Target: ATP-dependent Clp protease, ATP-binding subunit ClpC, from Actinomycetes.

Target sequence (possibly a single domain): MFERFTDGAQAVVRGAQVEAHDRGASSVRSEHLLAAVLTVPDTLAQATLTGLEVDLPALLRAVRALPDDADPPARPSADDAQALAALGIDLAEVRRRIEESFGPGALERTRAAQGRRAGRRRPRWDSSAKKVLELSLREALHLRHHGIGTEHVLLGLLHPGTGAAQQVLAGAGVRLDTARLLVAELVRGRAAG

Starting minibinder sequence: MKKKTKKEKEKEKEKEKIIDKLIKIINKLLVKALDSDDENAEEIQYLLYNFAVEKLMRFKEEQ

Structure prediction before any mutation:
């Protein structure tokens, strides 16, 4: 059995897409992730911020008051399947198994791949938001937590250089080191029961 | 606190480099799922992401 990207974190990620769409943004950015963290109910991220005495309604107003930016164009990426092969993950085998179940091209049949006719498809993820998601995984691994929750998305948002959301959080007095300690305490307290 | 030898520090740094590269690849799987409009493709990519994350966490926990 494998660990999952938690239901709360999935809700935050979906909420960030909705936030970007509702604002007419060209992409999903870090500020949209923060707004989602503050609006998805009953998250450990909100409990962390409340434990740090952050005024959540004021923080939500601050992040939603950020100006709209035109995003730079997306950049090409180079896949590196060799690293996955070192773990025994053969991407070609995994792709083959999925295509046997769902037909050839199942992984490539997305609205984004077919989206030249869909003028209102979901905004794509920009580099700031992608970095937050990457850092969320790194924080979960650092803390030795079994999944990636909203608390780890919050920690990812707190890293310097991730974008406008980090600046808003820093302005509210939230520090990464202090937040990380509280996340660890809150997760430990809930797991111990 | 245990103090690590020079060889142990070098081995840990090499392991951290592998983990760093794996994290970036795994995050690409997540982003591909998030950009997908096909409900089945999205679920498939989330399963791949979670499988890869579990493997990465096991790799990090191994000596």
């Amino acid at each position: 059995m494998f660990e999952r990207f938690t239901d709360g974190a999935q809700a935050v990620v979906r909420g960030a897409q909705v936030e970007a769409h509702d604002r007419g943004a060209s992409s999903v950015r870090s500020e949209h992730l923060l707004a989602a963290v503050l609006t998805v109910p009953d998250t450990l991220a909100q409990a962390t911020l409340t434990g740090l005495e952050v005024d959540l309604p004021a923080l939500l107003r601050a992040v939603r008051a950020l100006p709209d930016d035109a995003d730079p164009p997306a950049r090409p990426s180079a896949d590196d399947a060799q690293a996955l092969a070192a773990l025994g993950i053969d991407l070609a085998e995994v792709r083959r198994r999925i295509e046997e179940s769902f037909g050839p091209g199942a992984l490539e049949r997305t609205r984004a791949a077919q989206g030249r006719r869909a003028g209102r498809r979901r905004p794509r993820w920009d580099s700031s938001a992608k970095k937050v998601l990457e850092l969320s995984l790194r924080e979960a691994l650092h803390l030795r937590h079994h999944g990636i929750g909203t608390e780890h998305v919050l920690l990812g948002l707190l890293h310097p250089g991730t974008g406008a959301a980090q600046q808003v959080l820093a302005g509210a007095g939230v520090r990464l080191d202090t937040a990380r300690l509280l996340v660890a305490e809150l997760v430990r307290g809930r797991a111990a029961g | 606190m245990k103090k690590k030898t020079k060889k142990e520090k070098e081995k840990e740094k090499e392991k951290e480099k592998i983990i760093d590269k794996l994290i970036k690849i795994i995050n690409k799987l997540l982003v591909k799922a998030l950009d997908s409009d096909d409900e089945n493709a999205e679920e498939i990519q989330y399963l791949l992401y979670n499988f890869a994350v579990e493997k990465l966490m096991r790799f990090k926990e191994e000596q």

All structures and binding effects described here were computed rather than measured.

## Candidate 1

With Asp37Tyr and Glu54Arg, predicted binding was reduced relative to the starting design, which remained the incumbent. In the binder's loop, Tyr37 gave up a salt bridge to target Arg122 and only grazed Arg111. On the second helix, Arg54 paired with target Glu3 but also lay near the positive Arg4. Either the lost bridge or the repulsion could have been responsible.

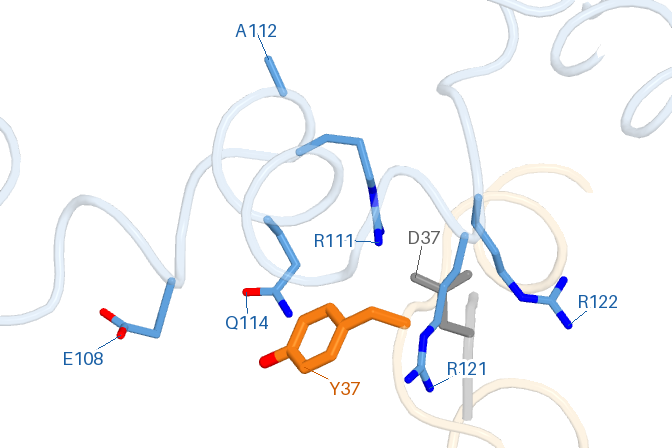
Asp37Tyr near target Arg111 and Arg122, with the old side chain gray, the new one orange and target residues blue. Dashes in these pictures mark polar contacts in a single prediction; only those that persist from model to model count as bonds in the text.

## Candidate 2

Tyr46Trp and Asn50Asp improved predicted binding and were carried forward. Where Tyr46 had only brushed the target, the larger Trp46 rested against its Phe2, Phe5 and Gln10. Asp50 hydrogen-bonded to the target backbone at Glu3 and Arg4 instead of Phe5. Together they probably secured the second helix against the target's N-terminal loop.

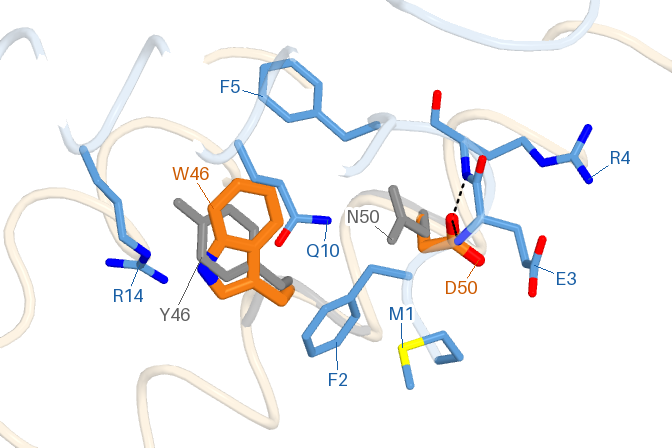
Tyr46Trp and Asn50Asp near target Phe2, Arg4 and Phe5, with the old binder overlaid on the new pose.

## Candidate 3

Predicted binding was reduced by Lys28Asp and Tyr49Met. Position 28, on the binder's first helix, exchanged a salt bridge with target Asp80 for one with Lys130. Met49 kept the tyrosine's contact with target Phe5 but lost Ile148, so the new bridge may not have repaid the losses.

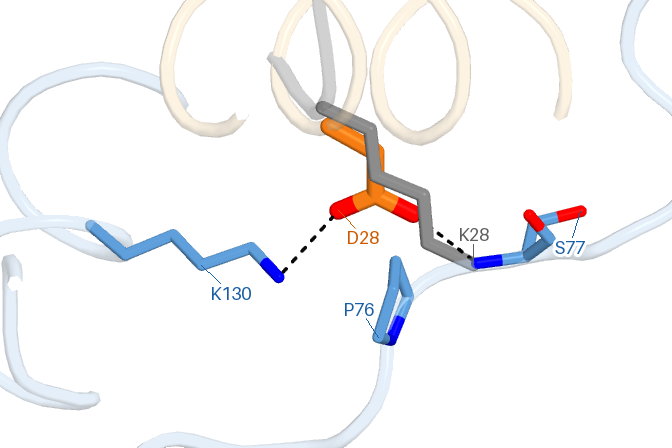
Lys28Asp near target Lys130, with the old binder overlaid on the new pose.

## Candidate 4

Asp37Arg with Val53Leu reduced predicted binding. Arg37 put a positive charge beside target Arg120, where the aspartate had rested. Val53 had fitted against target Arg4, Leu137 and Ile148, whereas Leu53 met Phe2 instead. Repulsion and a poorer fit were both plausible causes.

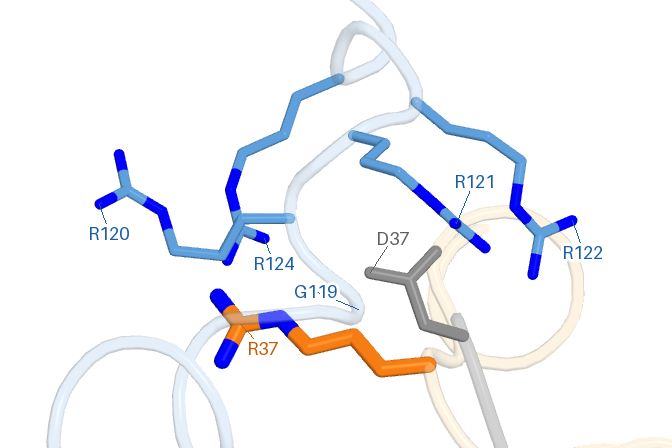
Asp37Arg beside target Gly119 and Arg120.

## Candidate 5

Asp35Leu, Trp46His, Leu47Val and Leu48Phe greatly reduced predicted binding. The original residues had supplied a salt bridge to target Arg124 and packing against Phe2, Phe5, Ile98 and Phe102. The new complex could not be modelled reliably, so contacts could not identify the cause.

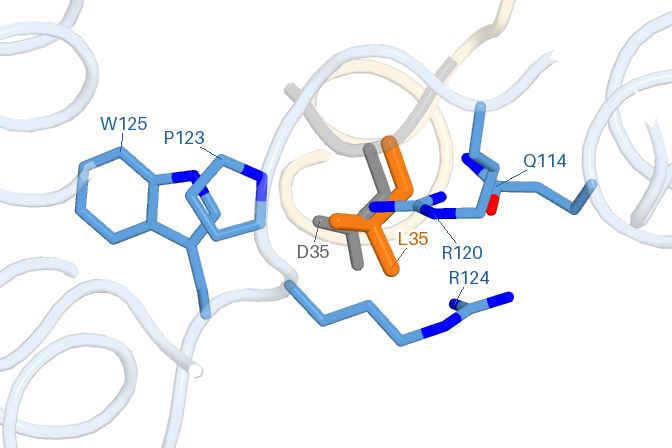
Asp35Leu near target Arg124 and Trp125, with the variant overlaid on the earlier pose.

## Candidate 6

For Asp37Pro, Leu48Pro, Glu54Leu and Lys60Arg, predicted binding was reduced. The prolines lost their predecessors' contacts with target Arg120 and Ile98. Leu54 added target Phe2, while Arg60 bonded to the backbone of target Leu141 but approached the like-charged Arg144. The binder shifted and lost salt bridges, perhaps because proline at 48 disturbed its second helix.

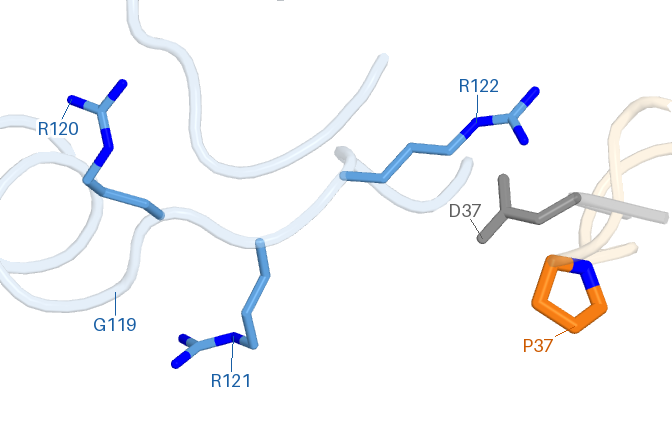
Asp37Pro near target Arg120 and Arg122.

## Candidate 7

Asn27His and Met57Phe left predicted binding essentially unchanged, and the incumbent stayed. Phe57 kept the methionine's contacts with target Leu141 and His146 and added Arg4, Leu137, Ala140 and Gly147. His27, however, lacked the asparagine's hydrogen bonds to the backbone of target Lys130 and Glu134. Gain and loss may have cancelled.

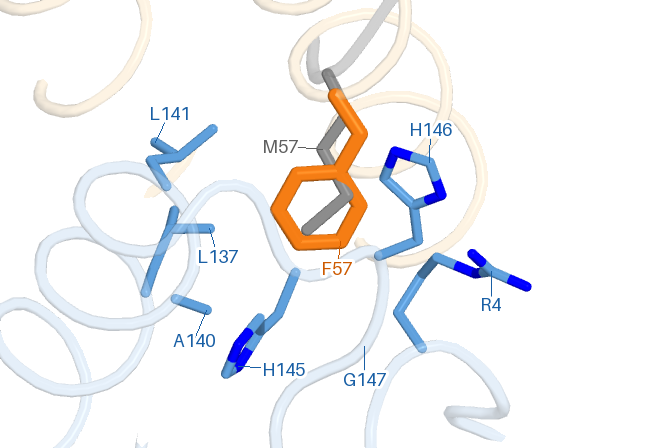
Met57Phe among target Leu137, Ala140, Leu141 and His146.

## Candidate 8

Combining Asn27His, Leu47Lys, Met57Phe and Lys60Asn improved predicted binding and gave a new incumbent. His27 and Phe57 sat much as in candidate 7. Asn60 added a hydrogen bond to the backbone of target Leu141, while Lys47 gave up the leucine's contacts with target Phe2 and Phe102. The binder shifted, and its Asp35 paired with target Lys130. Comparison with candidate 7 suggested that position 47, position 60 or both made the difference.

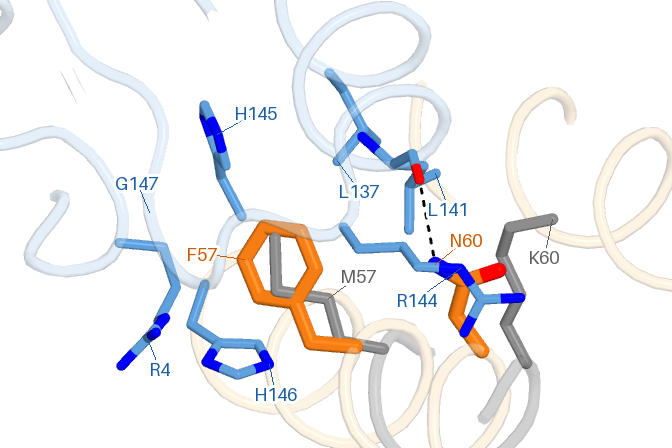
Met57Phe and Lys60Asn near target Leu141, Arg144 and His146.

## Candidate 9

Predicted binding was sharply reduced with His27Phe, Asp50Asn, Asn60Tyr and Glu61Asp. Phe27 and Asp61 kept their predecessors' partners, but Tyr60 lost the hydrogen bond to target Leu141. As the binder moved, Asn50 and Trp46 lost contacts with the target's N-terminus, a likely cost that could not be traced to one substitution.

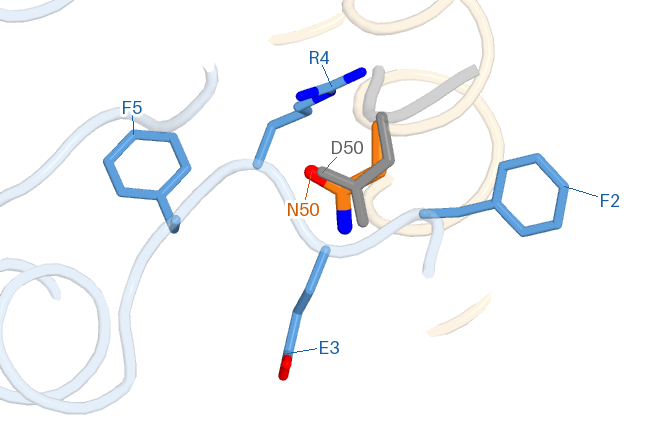
Asp50Asn near target Glu3 and Arg4, with the old binder overlaid on the new pose.

## Candidate 10

Ile23Lys and Phe57Tyr greatly reduced predicted binding. Ile23 had nestled among target Glu134, Leu137, Arg138 and Leu141, whereas Lys23 merely grazed Leu141. Tyr57 bonded to the backbone of target His145 but left Leu137 and Ala140, and the displaced binder lost its Asp20 salt bridge to target Arg138. Added polarity probably suited this leucine patch poorly.

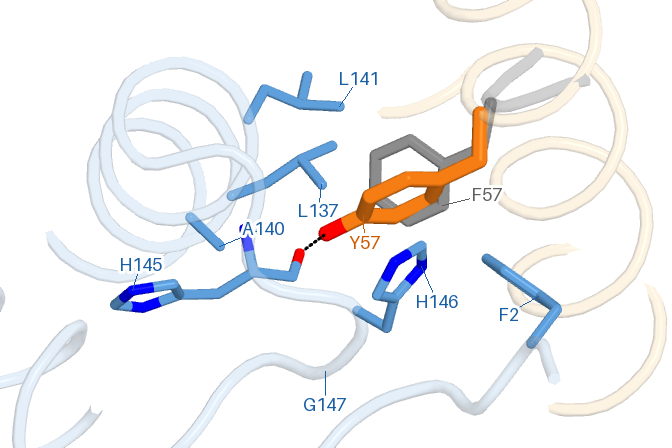
Phe57Tyr near target Leu141 and His145, with the old binder overlaid on the new pose.

## Candidate 11

With Asp50Asn and Glu61Asp, predicted binding was about unchanged, and the incumbent was retained. Asn50 preserved the hydrogen bonds to the backbone of target Glu3 and Arg4 and added Met1, while Asp61 still bonded to target His146. The drop in candidate 9 therefore appeared to require His27Phe, Asn60Tyr or both.

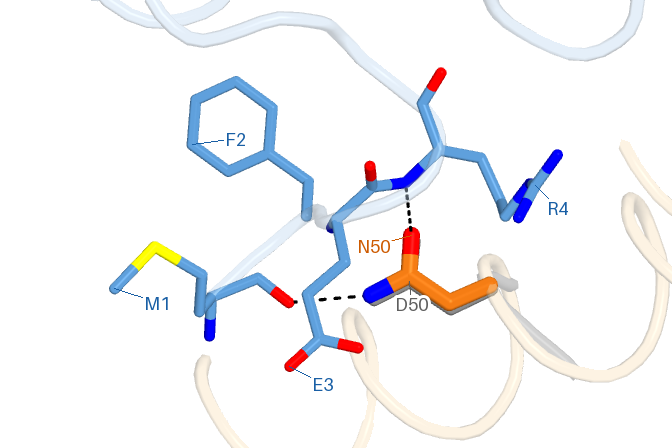
Asp50Asn against target Met1, Phe2, Glu3 and Arg4.

## Candidate 12

Asp20Gln, His27Gln, Asp50Ala and Glu61Tyr left predicted binding much reduced. Gln20 replaced a salt bridge to target Arg138 with a hydrogen bond, and Gln27 lost target Lys130. Ala50 had no polar side chain to hold the target's N-terminal backbone. In the shifted pose, new contacts from Tyr61 to target Arg144 and His145 apparently could not compensate.

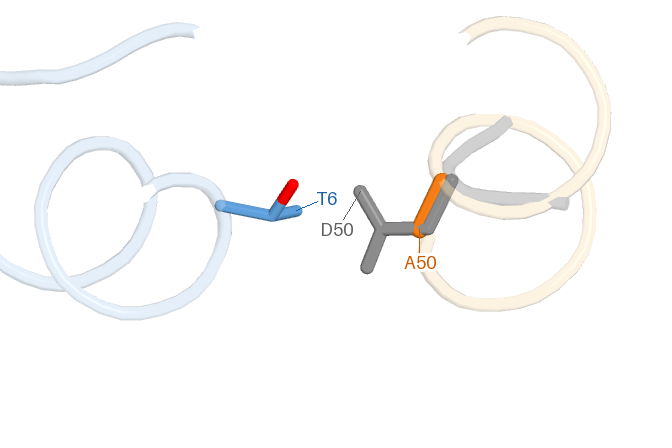
Asp50Ala near target Thr6, with the old binder overlaid on the new pose.

## Candidate 13

Predicted binding was greatly reduced by Ile23Asp and Leu34Met. Asp23 formed a salt bridge with target Arg138 but lost the isoleucine's packing, and the binder moved. Met34 kept target Trp125 and added Lys130 and Leu133. As in candidate 10, a charge at binder position 23 was a likely liability, though it was never tested alone.

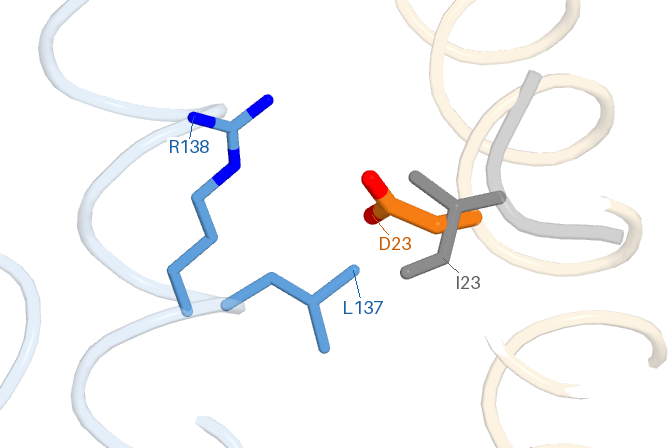
Ile23Asp near target Leu137 and Arg138, with the old binder overlaid on the new pose.

## Candidate 14

Val31Ser and Glu61Asp improved predicted binding, and both entered the incumbent. Val31 had simply leaned on target Lys130, whereas the serine could also hydrogen-bond to it. Asp61 held target His146 as the glutamate had, and binder His27 gained a hydrogen bond to target Glu134. The new polar contacts offered an explanation, but neither substitution was isolated.

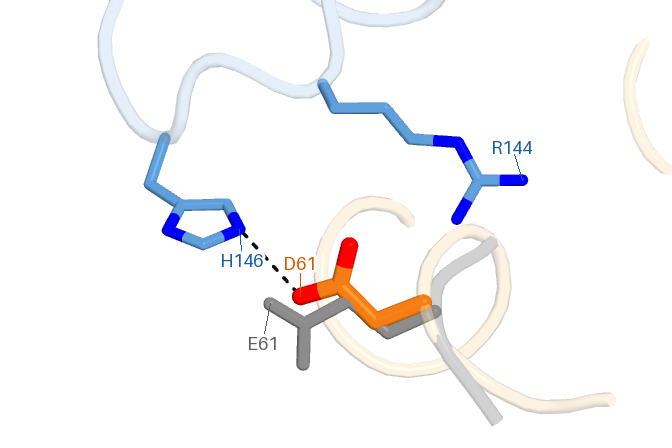
Glu61Asp near target Arg144 and His146, with the old binder overlaid on the new pose.

## Candidate 15

With Ile25Trp, Glu42Gly, Val53Ile and Lys55Asn, predicted binding was reduced. Ile53 added target Phe5 and Ile148, Asn55 reached target Ile89, and Trp25 skimmed target Asp79. Gly42, however, lost the glutamate's contact with target Met1 and its salt bridge to Arg122. That loss, plus glycine's tendency to loosen helices, may have outweighed the extra packing.

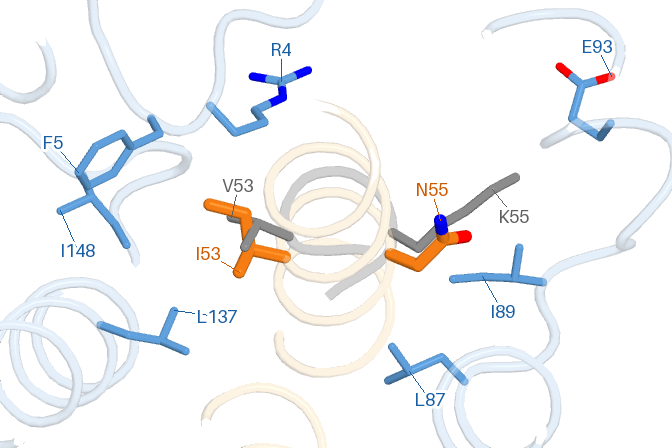
Val53Ile and Lys55Asn near target Phe5, Ile89 and Ile148.

## Candidate 16

Predicted binding was effectively unchanged by Ile23Val and Gln45Leu, and neither was kept. Val23 still lay against target Glu134 and Arg138, trading Leu141 for Leu137, which suggested that a smaller nonpolar residue was tolerated. Binder position 45 made no lasting target contact in either form.

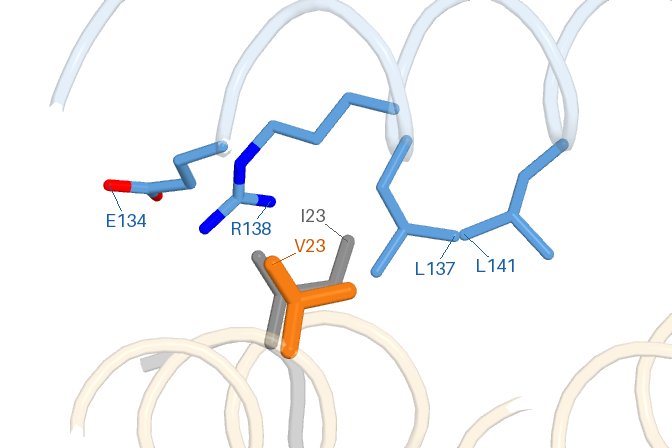
Ile23Val among target Glu134, Leu137, Arg138 and Leu141.

## Candidate 17

His27Lys, Asp37Trp, Lys47Tyr and Lys55Val sharply reduced predicted binding. His27 had touched target Lys130 and hydrogen-bonded to Glu134, while the other positions had made little or no contact. No dependable pose emerged for the candidate, leaving the cause unresolved.

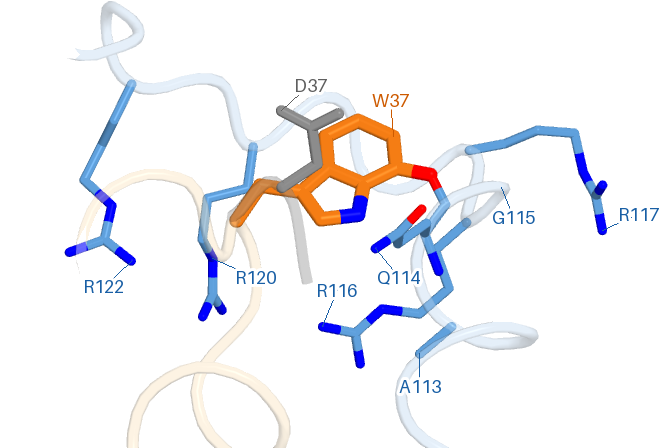
Asp37Trp near target Arg116, Arg120 and Arg122.

## Final design

Candidate 14 was the best overall, with predicted binding greatly improved over the start. It carried Asn27His, Val31Ser, Tyr46Trp, Leu47Lys, Asn50Asp, Met57Phe, Lys60Asn and Glu61Asp.

Final sequence: MKKKTKKEKEKEKEKEKIIDKLIKIIHKLLSKALDSDDENAEEIQWKLYDFAVEKLFRFNDEQ

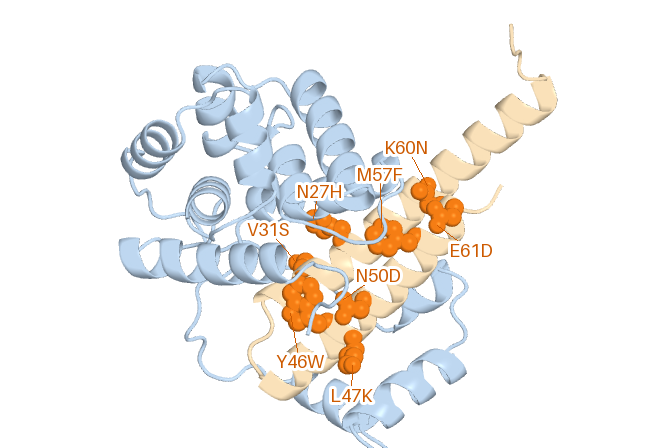
The final complex, with the target pale blue, the binder pale orange and side chains that differ from the start as orange spheres.

## What the predictions favored

Along the target helix from Lys130 to Leu141, the predictions favored nonpolar binder residues: isoleucine or valine at 23 and phenylalanine at 57, supported by Ile26, Leu30, Leu34, Val53 and Leu56. Polar residues bordered them, with binder Asp20 meeting target Arg138, His27 meeting Glu134, and Ser31 and Asp35 meeting Lys130. At the helix's end, binder Asn60 bonded to the target backbone, and an acidic residue at 61 engaged target His146.

At the target's N-terminus, the favored binder offered aromatic Trp46 and Tyr49, a backbone-bonding aspartate or asparagine at 50, and Glu42, which also paired with target Arg122.

Because substitutions always came in groups, the cautions remained inferences. The predictions disfavored designs with a charge at binder position 23, alanine at 50, tyrosine at 57 or 60, arginine beside target arginines, or proline or glycine within the second helix.